The target is a leucine-rich repeat-containing N-terminal plant-type domain-containing protein from Phaseoleae, with the sequence: MVNRNKLSGKIPPELGNLGNLRSMDLSDNQLEGNIPVSFGNLKSLKFLWLQNNKLTGSIPKEVIDLHLPVFNVSGNHIHGADGNIPMKF

The starting design is a 69-residue minibinder with the sequence: SIPDAEAYILLMKILQEADEAENAEERRAVLEAMLREHDEKGLIDEADAEDLRRAFEKWLRRYEAELAR

Predicted structure:
């Protein structure tokens, strides 16, 4: 059975309020807009899967500074980490 | 039907609670309890719940694979 989980729209910045969140998987959707700067508040985060969406802009410095062990943004329209070169840690 | 922004927030709250559970069965129990709570409040319908289950199972498979490494 093909899983057609197609969430759309922009990632809500309110997700940055989940201070104990360790893992976020929003991959394989139709998400648009930028990765929220507020994701830099996710100090417990280890796994961030955002691949295969319609995300744009750049990865916020605040998110880069998390030094996530697993971070995938391939298959989007993000500058400096576009879909042609997967970003992994 | 739940708006997409609220669906994202609910899903991540579910993941936050589920990742503290000991095994897949307990993680699924967290999911079903939170879905039932929101359904009882009229915040989601069955189609919303099925979408959230599908997203949860994708996450669970990937998350447990990372834990096994």

The site has two parts. Binder helix 1 lays Y8, I9 and M12 against a hydrophobic patch that includes target L7, P12, L15, L21 and M24. Binder helix 3 covers a polar stretch, target S23, D25, S27 and D28, and the aromatic pair F47 and W49. All structures described here are computed models, and the binding outcomes are predictions drawn from them, not measurements.

The first trial is I9Q/E66D. This variant is predicted to engage the target far less strongly than the starting design, and it has no reliable bound pose. Originally, binder I9 rests on target L15, and binder E66 lies against target F47 and W49. Glutamine brings a polar amide to a hydrophobic contact, while aspartate shortens the reach toward the rings. Either could be responsible.

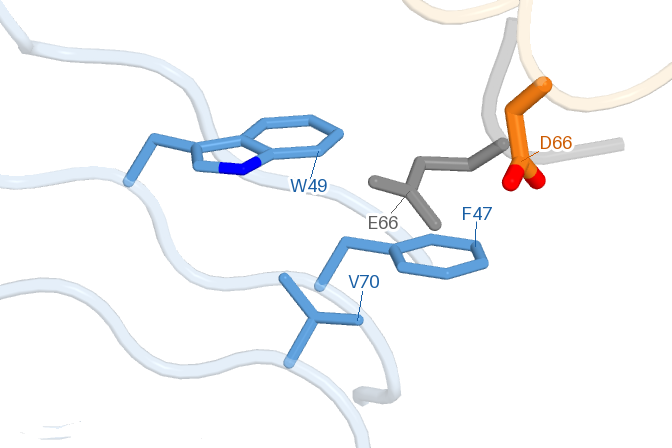
E66D near target F47, W49 and V70, with the variant laid onto the earlier pose, the old side chain gray, the new one orange and target residues blue. Here and below, any dashes link polar atoms that lie close in one sampled model; the description keeps to bonds found in a majority of the models.

Modelling Y63N suggests much poorer binding. Binder Y63 sits against target S23 and F47, whereas the variant cannot be placed with confidence. A small amide is presumably a poor substitute for the broad face of a ring.

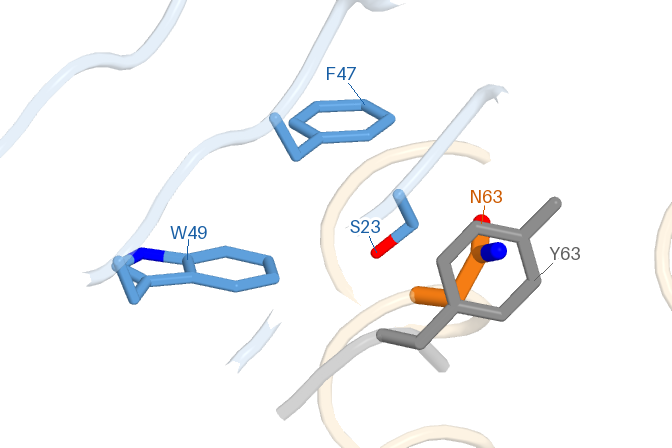
Y63N beside target S23, F47 and W49.

The K58M variant is expected to bind far less strongly. Binder K58 hydrogen-bonds to the backbone and side chain of target S27 and forms a salt bridge with target D28. Methionine has a similar length but no charged amine to make these bonds, which may explain why no dependable complex emerges.

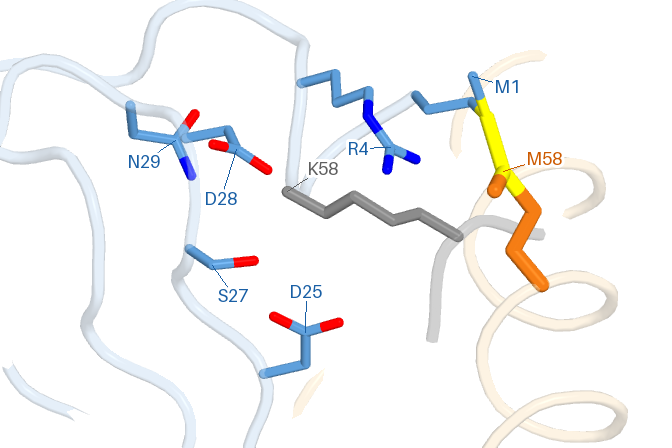
K58M with target D25, S27, D28 and N29.

M12K/W59Y is likely a large setback, and its pose is uncertain. Binder M12 nestles among target L15, L18, L21, M24 and L26, where a lysine charge would be costly to bury. Binder W59 hydrogen-bonds to target S23 and leans on S23 and D25, an arrangement that tyrosine may not reproduce. The trial does not separate these effects.

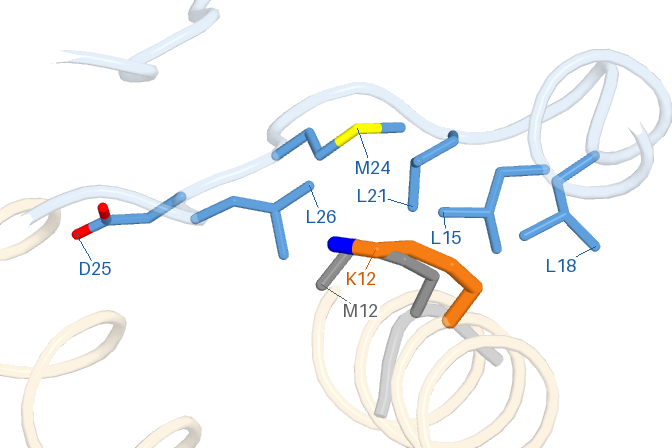
M12K among target L15, L18, L21, M24 and L26.

M12L is predicted to render the binder much less potent at binding. Leucine preserves the hydrophobic character of the position, yet yields no convincing pose. Shape therefore seems to matter: flexible, unbranched methionine may fit between the target's leucines where a branched side chain cannot.

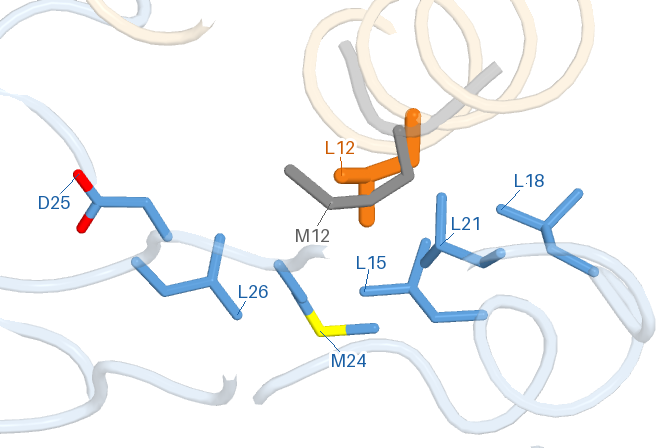
M12L among target L15, L18, L21, M24 and L26.

The D19E/A55R variant is predicted to engage the target more strongly than the starting design. Binder D19 only rests against target R22, but the longer E19 adds hydrogen bonds with target R22 and S23, including their backbones. Neighbouring binder E20 gains a salt bridge to that same arginine. Binder A55 has no steady contact, whereas R55 lies on target L7 and hydrogen-bonds to target N29 and the backbone of N5. Either edit or both may supply the gain, and both are carried forward in the best design so far.

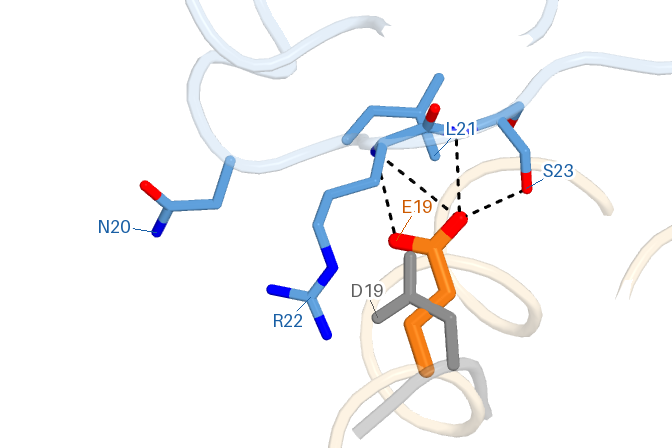
D19E beside target N20, L21, R22 and S23.

Modelling S1Y/I2Q suggests much poorer binding than the best design so far. In the binder's N-terminal loop, S1 grazes target R4 and the backbone of I2 hydrogen-bonds to it. Neither replacement holds a steady contact. Binder D4 and I9 also lose their packing on target L7 and L15, respectively, so the start of helix 1 may be unsettled. A new salt bridge from binder E19 to target R22 does not compensate.

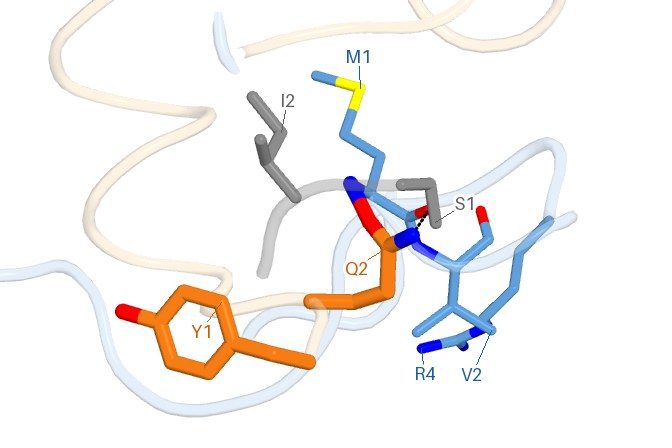
S1Y/I2Q near target M1, V2 and R4.

The A7S/R62E variant is expected to bind far less strongly, and it lacks a trustworthy pose. Binder A7 only brushes target R4, but binder R62 forms a salt bridge with target D25, hydrogen-bonds to S27 and lies against W49. Glutamate would put a negative charge near target D25 and D28. Repulsion is a plausible cause, although A7S may contribute.

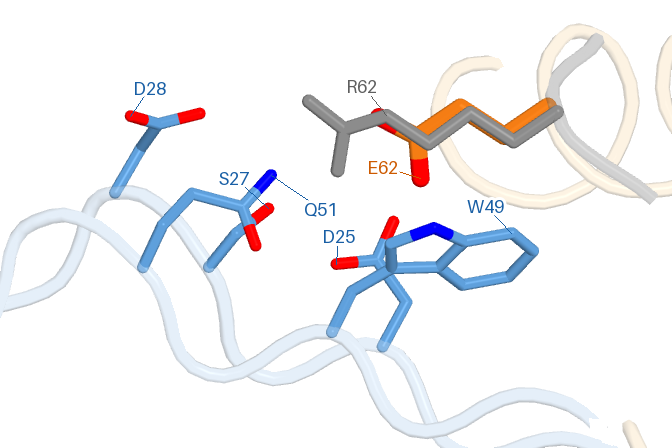
R62E with target D25, S27, D28, W49 and Q51.

D4S is likely a setback. Binder D4 forms a salt bridge with target R4, touches L7 and hydrogen-bonds to the backbone and side chain of S8. Here serine keeps only a glancing contact with target S8. Losing this anchorage apparently outweighs a new hydrogen bond from binder R54 to target N5.

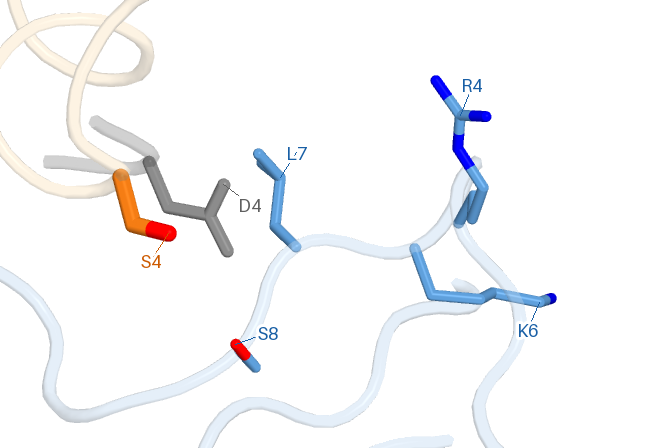
D4S beside target R4, K6, L7 and S8.

Q16Y/E19D is predicted to make the binder much less potent, leaving no well-defined complex. Binder Q16 hydrogen-bonds to the backbone of target N20 and L21, a task that suits an amide better than a bulky ring. E19D shortens the side chain that reaches target R22 and S23. Because the starting design docks with D19, suspicion falls on Q16Y, though it is not tested alone.

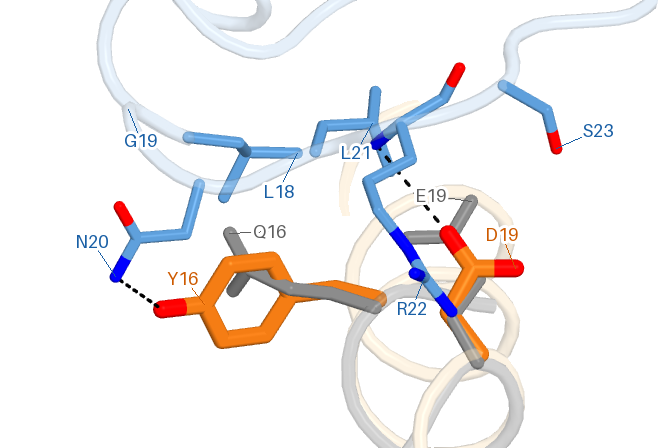
Q16Y/E19D along target L18 through S23.

The L15F variant is predicted to engage the target more strongly than the best design so far. Binder L15 makes only marginal contact with target L21 and S23, while F15 settles against target D25. The larger side chain probably fills space that leucine leaves open. This edit is carried forward.

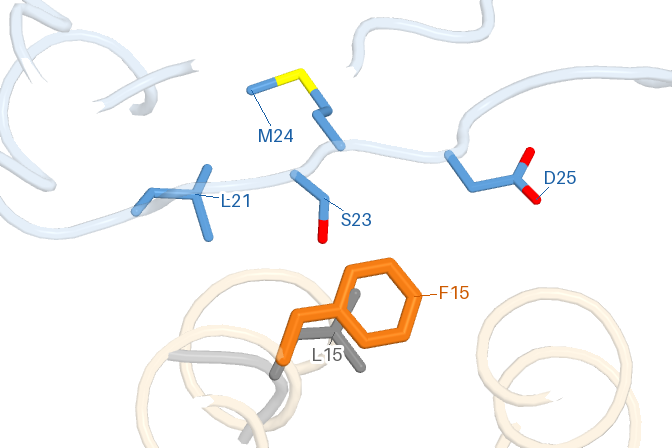
Binder L15F with target L21, S23, M24 and D25.

Modelling E20Q/R55Y suggests essentially unchanged binding. Binder Q20 gives up the salt bridge to target R22, and binder D4 slips off target L7. Binder Y55, however, preserves the arginine's contacts and adds a hydrogen bond to the backbone of target L7. The changes may cancel, or each may be small. Neither edit is kept.

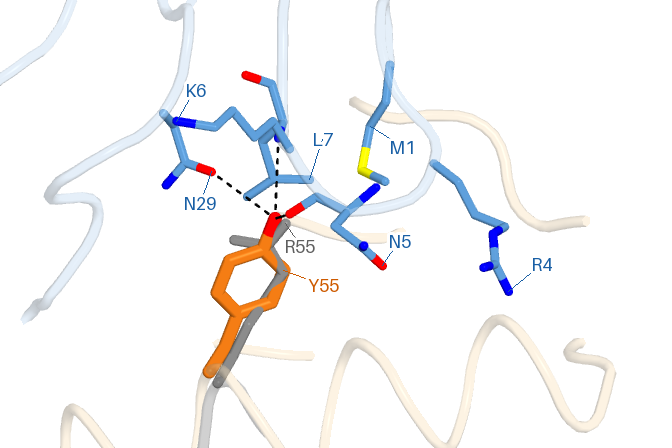
R55Y near target N5, K6, L7 and N29.

The A7L variant is expected to bind about as strongly as the best design so far. Leucine turns the alanine's faint contact with target L7 into real packing, but an added contact need not bring an advantage. The binder retains A7.

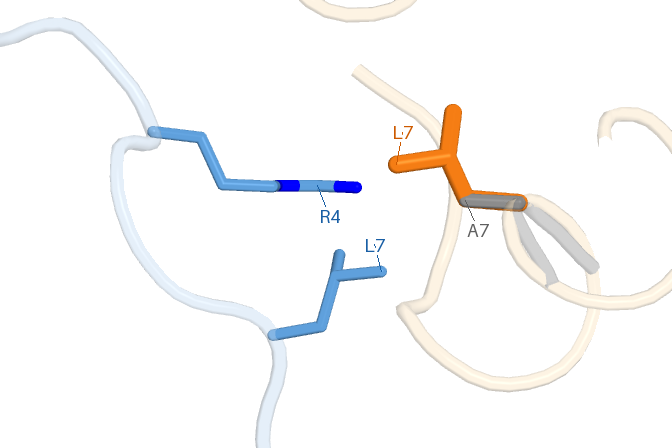
Binder A7L beside target R4 and L7.

I9L/W59N is likely a setback. Binder L9 still meets target L15 but trades P12 for E14. Binder N59 stays against target D25 but lacks the tryptophan's hydrogen bond to target S23. Elsewhere, binder M12 loses target L18 and L26, and binder F15 loses target D25, although binder Q16 and R62 pick up packing on target L18 and D25, respectively. The fit seems to shift unfavorably, and either edit could be the cause.

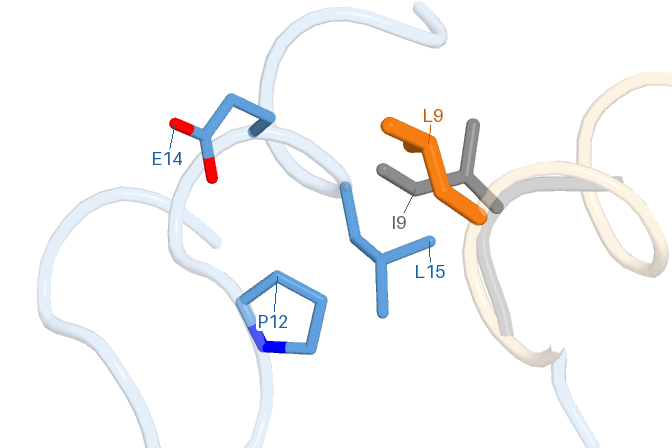
I9L with target P12, E14 and L15.

Y8I/F15V is predicted to render the binder more potent at binding. Binder I8 keeps the tyrosine's contacts with target L7 and P12, gives up L31 and a hydrogen bond to the S8 backbone, and gains L15 and L26. Binder V15 rests on target L21 instead of D25. Binder M12 releases target L18, L21 and L26, which are now met by binder Q16, V15 and I8, respectively. Sharing the hydrophobic patch this way may give a better fit, though neither edit can be credited alone. Both are carried forward.

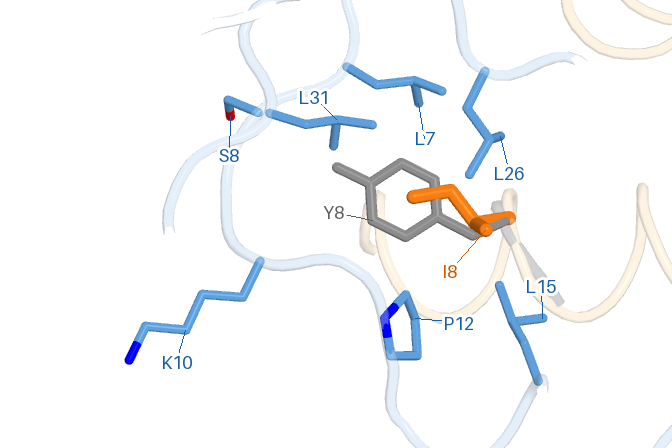
Y8I among target L7, S8, P12, L15, L26 and L31.

The D4S/R55Y variant is predicted to engage the target about as strongly as the best design so far. This time binder S4 retains packing on target L7 and a hydrogen bond to the S8 backbone, which may explain why serine is tolerated here but not earlier. Binder Y55 keeps contact with target N5 and L7 while losing the bond to N29. Neither edit is adopted.

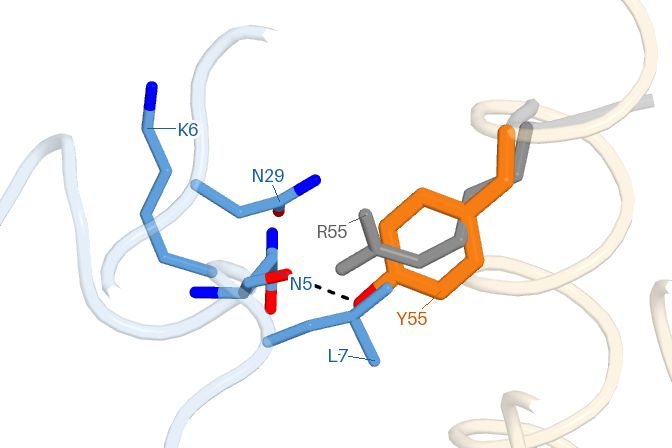
R55Y beside target N5, K6, L7 and N29.

Modelling R55M/R62Y suggests little change in binding. Binder M55 loses the arginine's hydrogen bonds but still covers target L7. Binder Y62 remains on target W49 and exchanges the D25 salt bridge and S27 hydrogen bond for packing on D25 and a hydrogen bond to Q51. Binder K58 also gains packing on target D28. Neither arginine appears indispensable, but the edits bring no gain and are not kept.

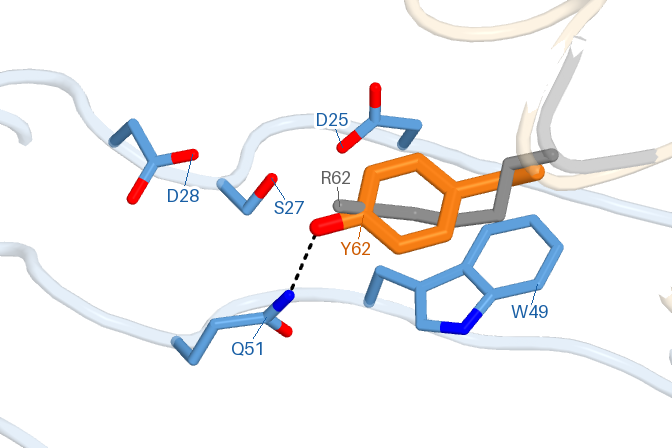
R62Y with target D25, S27, D28, W49 and Q51.

The best design overall carries Y8I/L15V/D19E/A55R relative to the start. It is predicted to bind far better, with a confidently modelled interface, and its sequence is: SIPDAEAIILLMKIVQEAEEAENAEERRAVLEAMLREHDEKGLIDEADAEDLRRRFEKWLRRYEAELAR

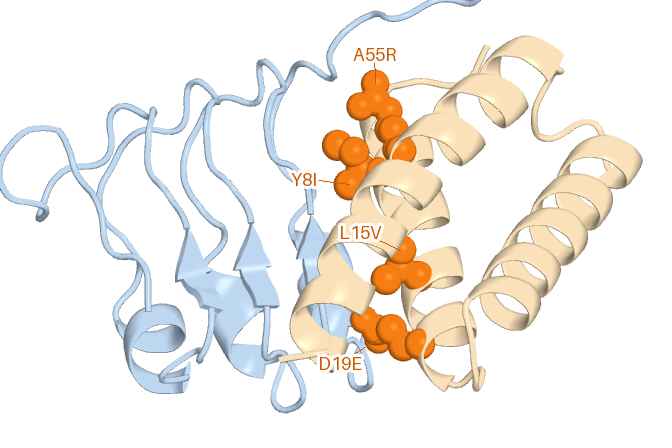
The final complex, with the target pale blue, the binder pale orange and side chains that differ from the start shown as orange spheres.

On binder helix 1, the predictions favor well-fitted hydrophobic side chains over the target's leucine-rich patch: isoleucine at 8 together with valine at 15, isoleucine at 9 and methionine at 12. Polar binder residues secure the edges. D4 bonds to target S8, Q16 to the backbone of target N20 and L21, and the long E19 to target R22 and S23. The binder's original N-terminal pair is best retained.

On binder helix 3, they favor lysine at 58 for target S27 and D28, tryptophan at 59 for target S23, and tyrosine at 63 with glutamate at 66 for the target's aromatic pair. Binder positions 55 and 62 allow more variety, apparently provided that large side chains cover target L7 and W49. The clearest things to avoid are leucine at 12, loss of the amine at 58 and a small polar residue at 63. Paired edits also argue, less directly, against a charge at 12, an acid at 62, a polar residue at 9, a ring at 16 and smaller side chains at 59 and 66.